Client: My target is an SRPBCC domain-containing protein from Microbacteriaceae. What is the site like?

Consultant: It combines helices, strands and loops, with aromatic and other nonpolar side chains alongside charged ones. All structures and shifts in binding here are computed, not measured.

Client: The target sequence is: MSGLLVHKDLDRRELTFERELPATVERVWRSWTTVAGLEAWWGPAGWVTTVRALEVHPGGLWHFGMGPAARMPEVWIRSVYSEVVPHALLSYVEAFSDESGADLDPEANAVTVEFIGFDEGRTRLVMRTRFASDERLARVIRMGVVTGWTGAFDRLAERLEEQA

The starting minibinder, 82 residues long, is: NPNPDLDGMDLEELMDVYEKIVKENPQFSGAAFLMFPAFFLLEAAQKQGIGGLTEEDVEKMKIKLLKEELRELMKKLREAAQ

Binder Gln27, in a loop, only grazes target Ala45. Where does the Q27M variant land relative to the start?

Consultant: On par, by prediction. Methionine finds no lasting contact, so it probably has little to contribute there. The start stays.

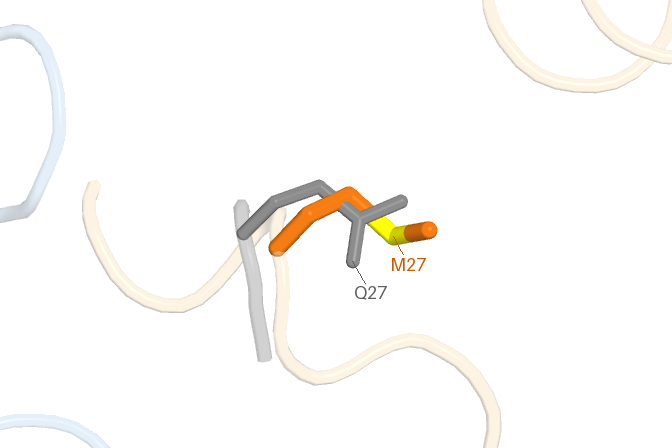
Close-up of Q27M, with the old side chain gray and the new one orange; target residues, blue in close-ups, are too distant to appear. Each close-up shows one of several predicted models, with close polar atoms joined by dashes; the text follows the consensus of the predictions, so the two can differ.

Client: Binder Leu34, in helix 2, rests against target Trp47 and Glu74. Does L34F strengthen the binder's hold?

Consultant: No, predicted binding stays roughly where it was. Phenylalanine keeps the tryptophan contact but loses the glutamate, so a larger nonpolar group seems to add nothing. Leucine stays.

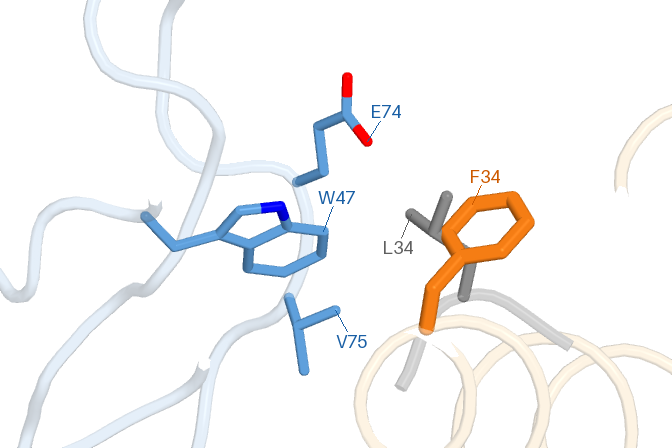
L34F beside target Trp47, Glu74 and Val75.

Client: At that same leucine, which better describes L34R: a stronger binder or a weaker one?

Consultant: A stronger one, as modelled. Arginine lies against target Glu74 and forms a salt bridge with it. That charge pairing, unavailable to leucine or phenylalanine, probably explains the gain. L34R is carried forward.

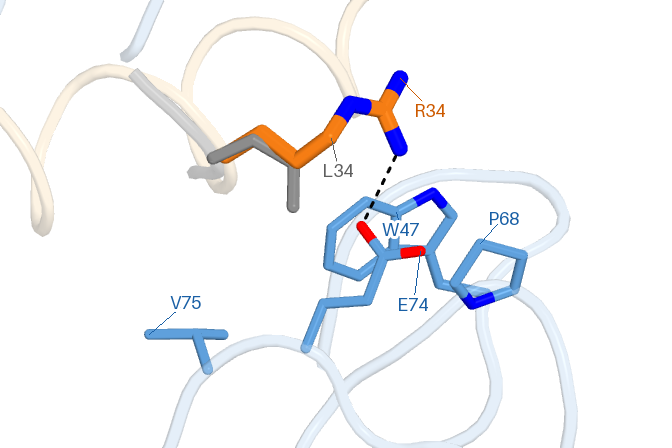
L34R with target Trp47, Pro68, Glu74 and Val75.

Client: Binder Phe39, in helix 2, leans on target Met143. How does F39I look for binding?

Consultant: Unremarkable, with predicted binding about unchanged. Isoleucine only brushes target Arg139 and Met143, suggesting that the ring's contact matters little. The change is not kept.

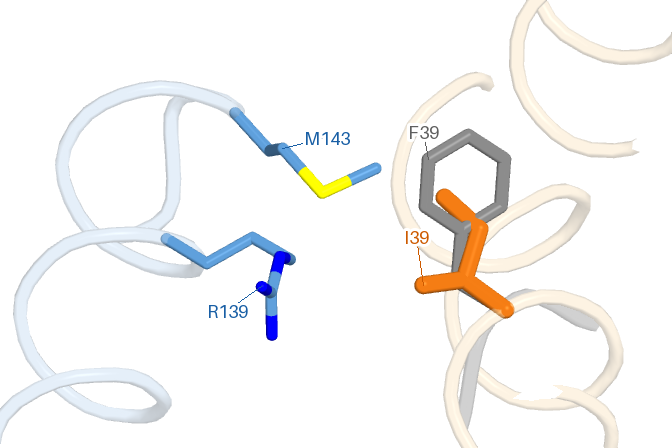
F39I near target Arg139 and Met143.

Client: Binder Glu19, in helix 1, lies against target Arg142 and forms a salt bridge with it. Where does E19S land relative to the best design so far?

Consultant: Level with it in the predictions, so glutamate stays. Serine hydrogen-bonds to that arginine's backbone, which may offset the lost charge pair.

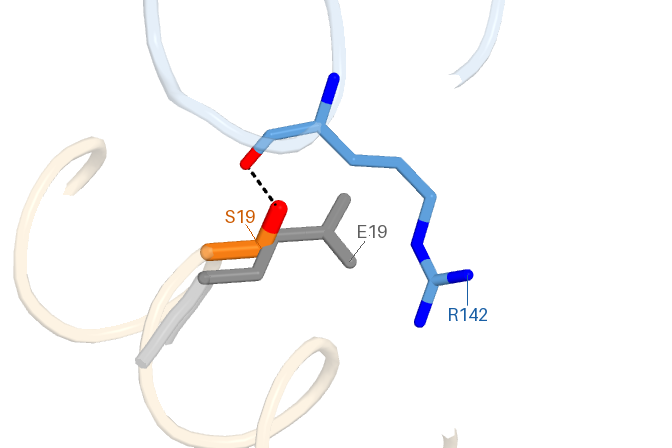
E19S beside target Arg142.

Client: Binder Phe33, in helix 2, nestles against target Pro44, Trp47 and Met66. Does F33S tighten the hold?

Consultant: No, predicted binding gets far weaker, and the change is dropped. The variant has no reliable placement on the target. A small polar side chain probably cannot cover this nonpolar patch.

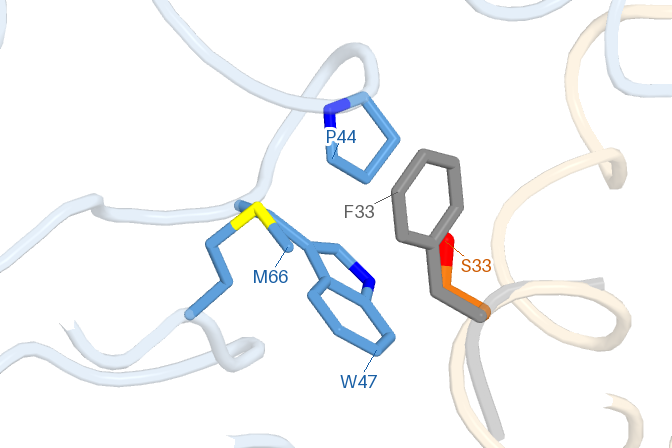
F33S laid onto the earlier design's pose, with target Pro44, Trp47 and Met66.

Client: Is F33M, replacing the same ring, a stronger or a weaker binder than the best design so far?

Consultant: Neither; it is predicted to bind about equally, and phenylalanine stays. Methionine may preserve enough nonpolar bulk, but it makes no consistent target contact, so the contacts don't explain the tolerance.

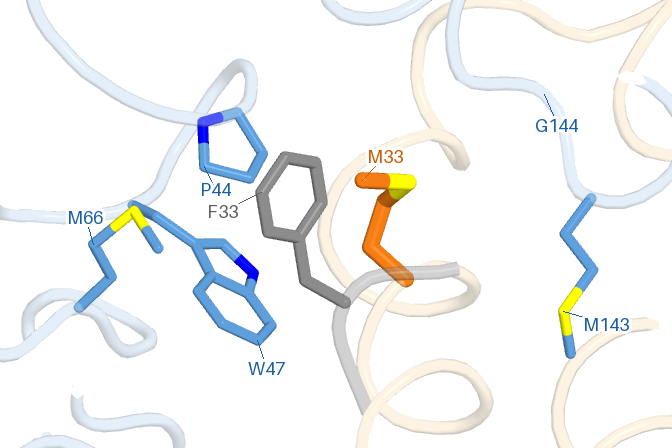
F33M with target Pro44, Trp47, Met66, Met143 and Gly144.

Client: Binder Tyr18, in helix 1, touches target Met143 and hydrogen-bonds to its backbone. How does Y18E look?

Consultant: Computed binding is essentially unchanged. Glutamate loses the hydrogen bond and hardly reaches the methionine. Binder Glu12 gains a backbone hydrogen bond with target Arg142, perhaps compensating. Tyrosine stays.

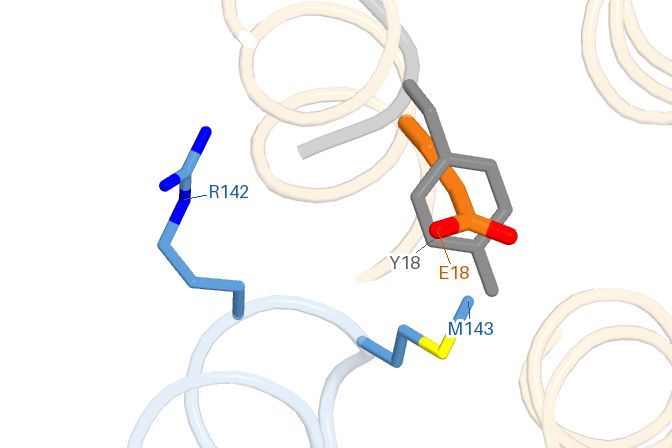
Y18E near target Arg142 and Met143.

Client: Back at binder Glu19, paired with target Arg142, where does E19Y land against the best design so far?

Consultant: Below it in predicted binding, so it is set aside. Tyrosine touches the arginine without a salt bridge. Serine gives up that bridge harmlessly, so the cost may come from the ring's bulk or from lacking serine's backbone hydrogen bond.

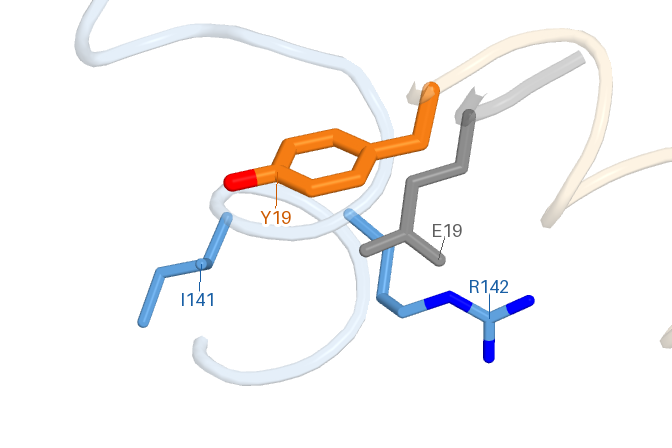
E19Y with target Ile141 and Arg142.

Client: Binder Asp16, in helix 1, also forms a salt bridge with target Arg142. Does D16N strengthen binding?

Consultant: No, it is expected to stay about the same. Asparagine hydrogen-bonds to the arginine, apparently an adequate substitute. Aspartate stays.

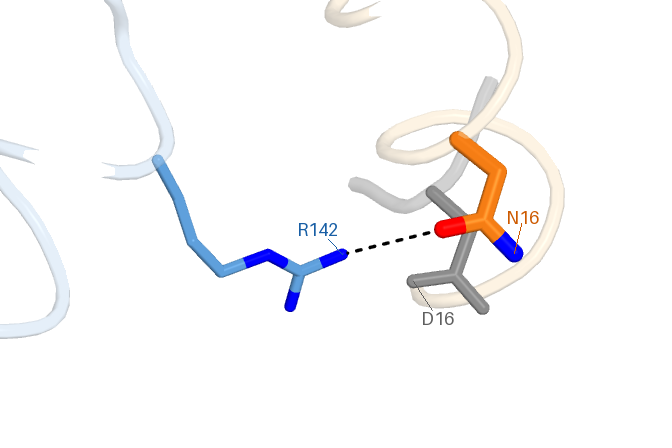
D16N beside target Arg142.

Client: Binder Ser29, in helix 2, lightly touches target Pro44, Ala45, Thr147 and Gly148. Is S29K a stronger binder or a weaker one?

Consultant: A far weaker one, by prediction, and it is dropped. No dependable bound arrangement emerges. Lysine is plausibly too long for this close approach, or its charge is costly to bury.

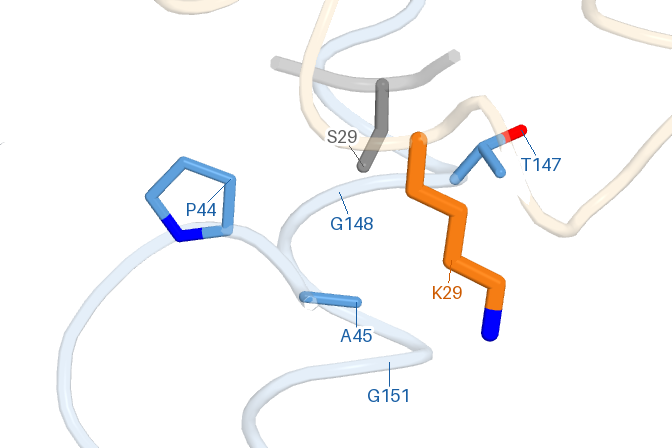
S29K among target Pro44, Ala45, Thr147, Gly148 and Gly151.

Client: Binder Phe36, in helix 2, sits against target Phe96, Val140 and Met143. How does F36Y look for binding?

Consultant: Promising: predicted binding improves. Tyrosine keeps those partners, while binder Met15, Ala32 and Phe33 gain contacts with target Met143, Gly144 and Gly148, respectively. The hydroxyl shows no hydrogen bond to the target, so the benefit may come from closer seating overall. The best design so far is now L34R+F36Y.

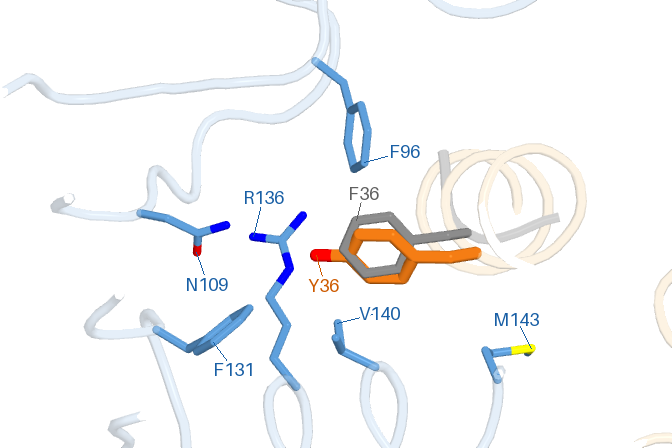
F36Y with target residues including Phe96, Val140 and Met143.

Client: Binder Phe33 now touches target Pro44, Trp47 and Gly148. Where does F33K land against that design?

Consultant: Far below it in the predictions, with no trustworthy pose. Lysine is long and flexible like the methionine tolerated earlier, so its charge in a nonpolar patch is the likely problem. Phenylalanine stays.

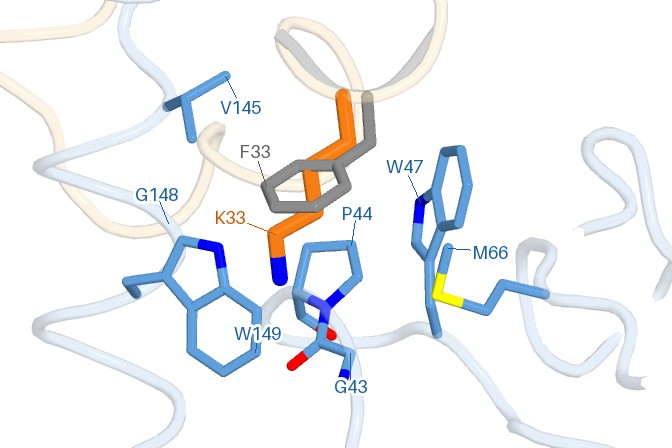
F33K laid onto the earlier design's pose, with target residues including Pro44, Trp47, Met66 and Gly148.

Client: Binder Tyr18 still touches target Met143 and bonds to its backbone. With F36Y present, does Y18E strengthen the hold?

Consultant: No, modelled binding gets weaker, so tyrosine stays. Glutamate again only skims the methionine, but now binder Met15, Ser29 and Ala32 lose contacts with target Met143, Thr147 and Gly144, respectively. This design's seating may depend more on Tyr18: a change that is neutral in one background can be costly in another.

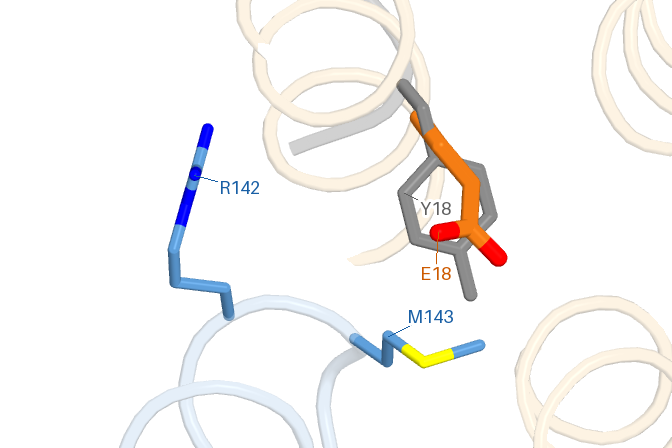
Y18E beside target Arg142 and Met143.

Client: Binder Arg34 rests on target Trp47 and pairs with target Glu74. Is R34F stronger or weaker than the best design so far?

Consultant: Far weaker, as computed. Phenylalanine makes only glancing contact with target Trp47, Glu74 and Val75, which supports the salt bridge as the source of arginine's advantage. Arginine stays.

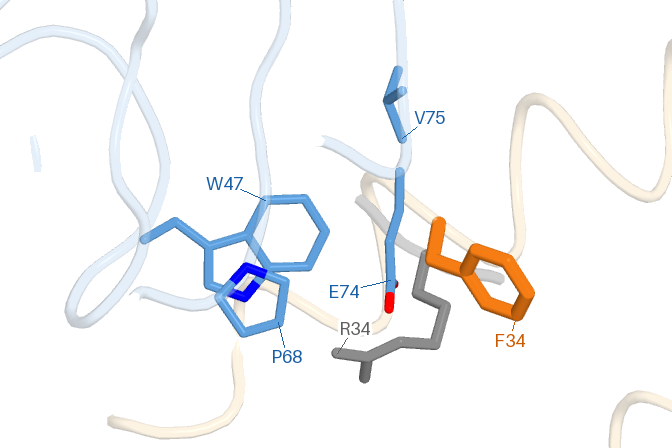
R34F with target Trp47, Pro68, Glu74 and Val75.

Client: Binder Phe40, in helix 2, lies against target Phe96, Arg136 and Arg139. How does F40T look?

Consultant: Very promising: predicted binding improves greatly. Threonine still touches target Phe96 and hydrogen-bonds to target Arg139. Binder Phe33 and Leu41 also gain contacts with target Trp149 and Asp105, respectively. A small polar residue probably suits this arginine-lined spot and lets the helix settle, although binder Glu43 now approaches the like-charged target Glu135. F40T is carried forward.

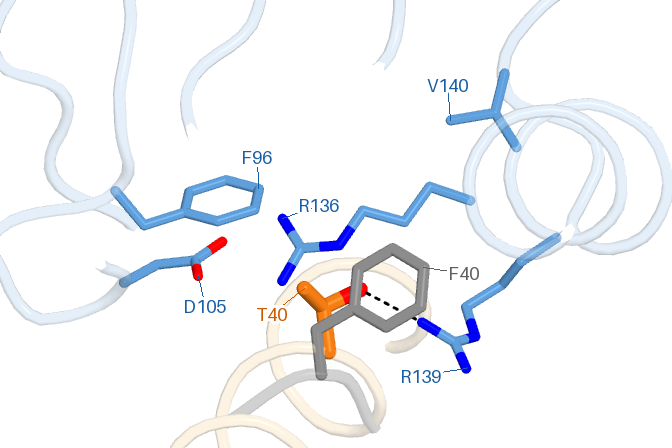
F40T with target Phe96, Asp105, Arg136, Arg139 and Val140.

Client: Which design is best overall?

Consultant: L34R+F36Y+F40T, which is predicted to bind far better than the start and has a confidently modelled interface. Its sequence is: NPNPDLDGMDLEELMDVYEKIVKENPQFSGAAFRMYPAFTLLEAAQKQGIGGLTEEDVEKMKIKLLKEELRELMKKLREAAQ

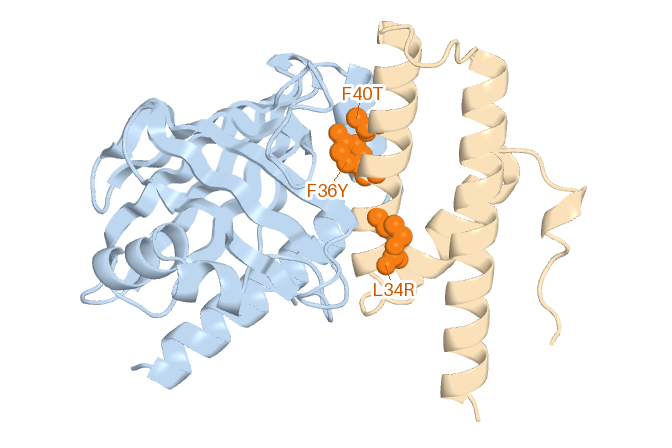
The whole final complex, with the target pale blue, the binder pale orange and the side chains of L34R+F36Y+F40T as orange spheres.

Client: What does this target want from a binder?

Consultant: The predictions favor an interface carried by binder helix 2. Position 33 needs a sizeable nonpolar side chain facing target Pro44, Trp47 and Met66. Position 34 does best with arginine opposite target Glu74, and position 36 with tyrosine against target Phe96, Val140 and Met143. At position 40, a threonine that hydrogen-bonds to target Arg139 is favored over phenylalanine.

Binder helix 1 adds support, with Tyr18 on target Met143 and acidic residues around target Arg142. In the design where they are tried, Asn16 or Ser19 can each stand in for an acid, and binder position 39 tolerates isoleucine.

On the binder, the predictions argue against serine or lysine at 33, lysine in place of the small Ser29, phenylalanine in place of Arg34, tyrosine at 19 and, once Tyr36 is present, glutamate at 18.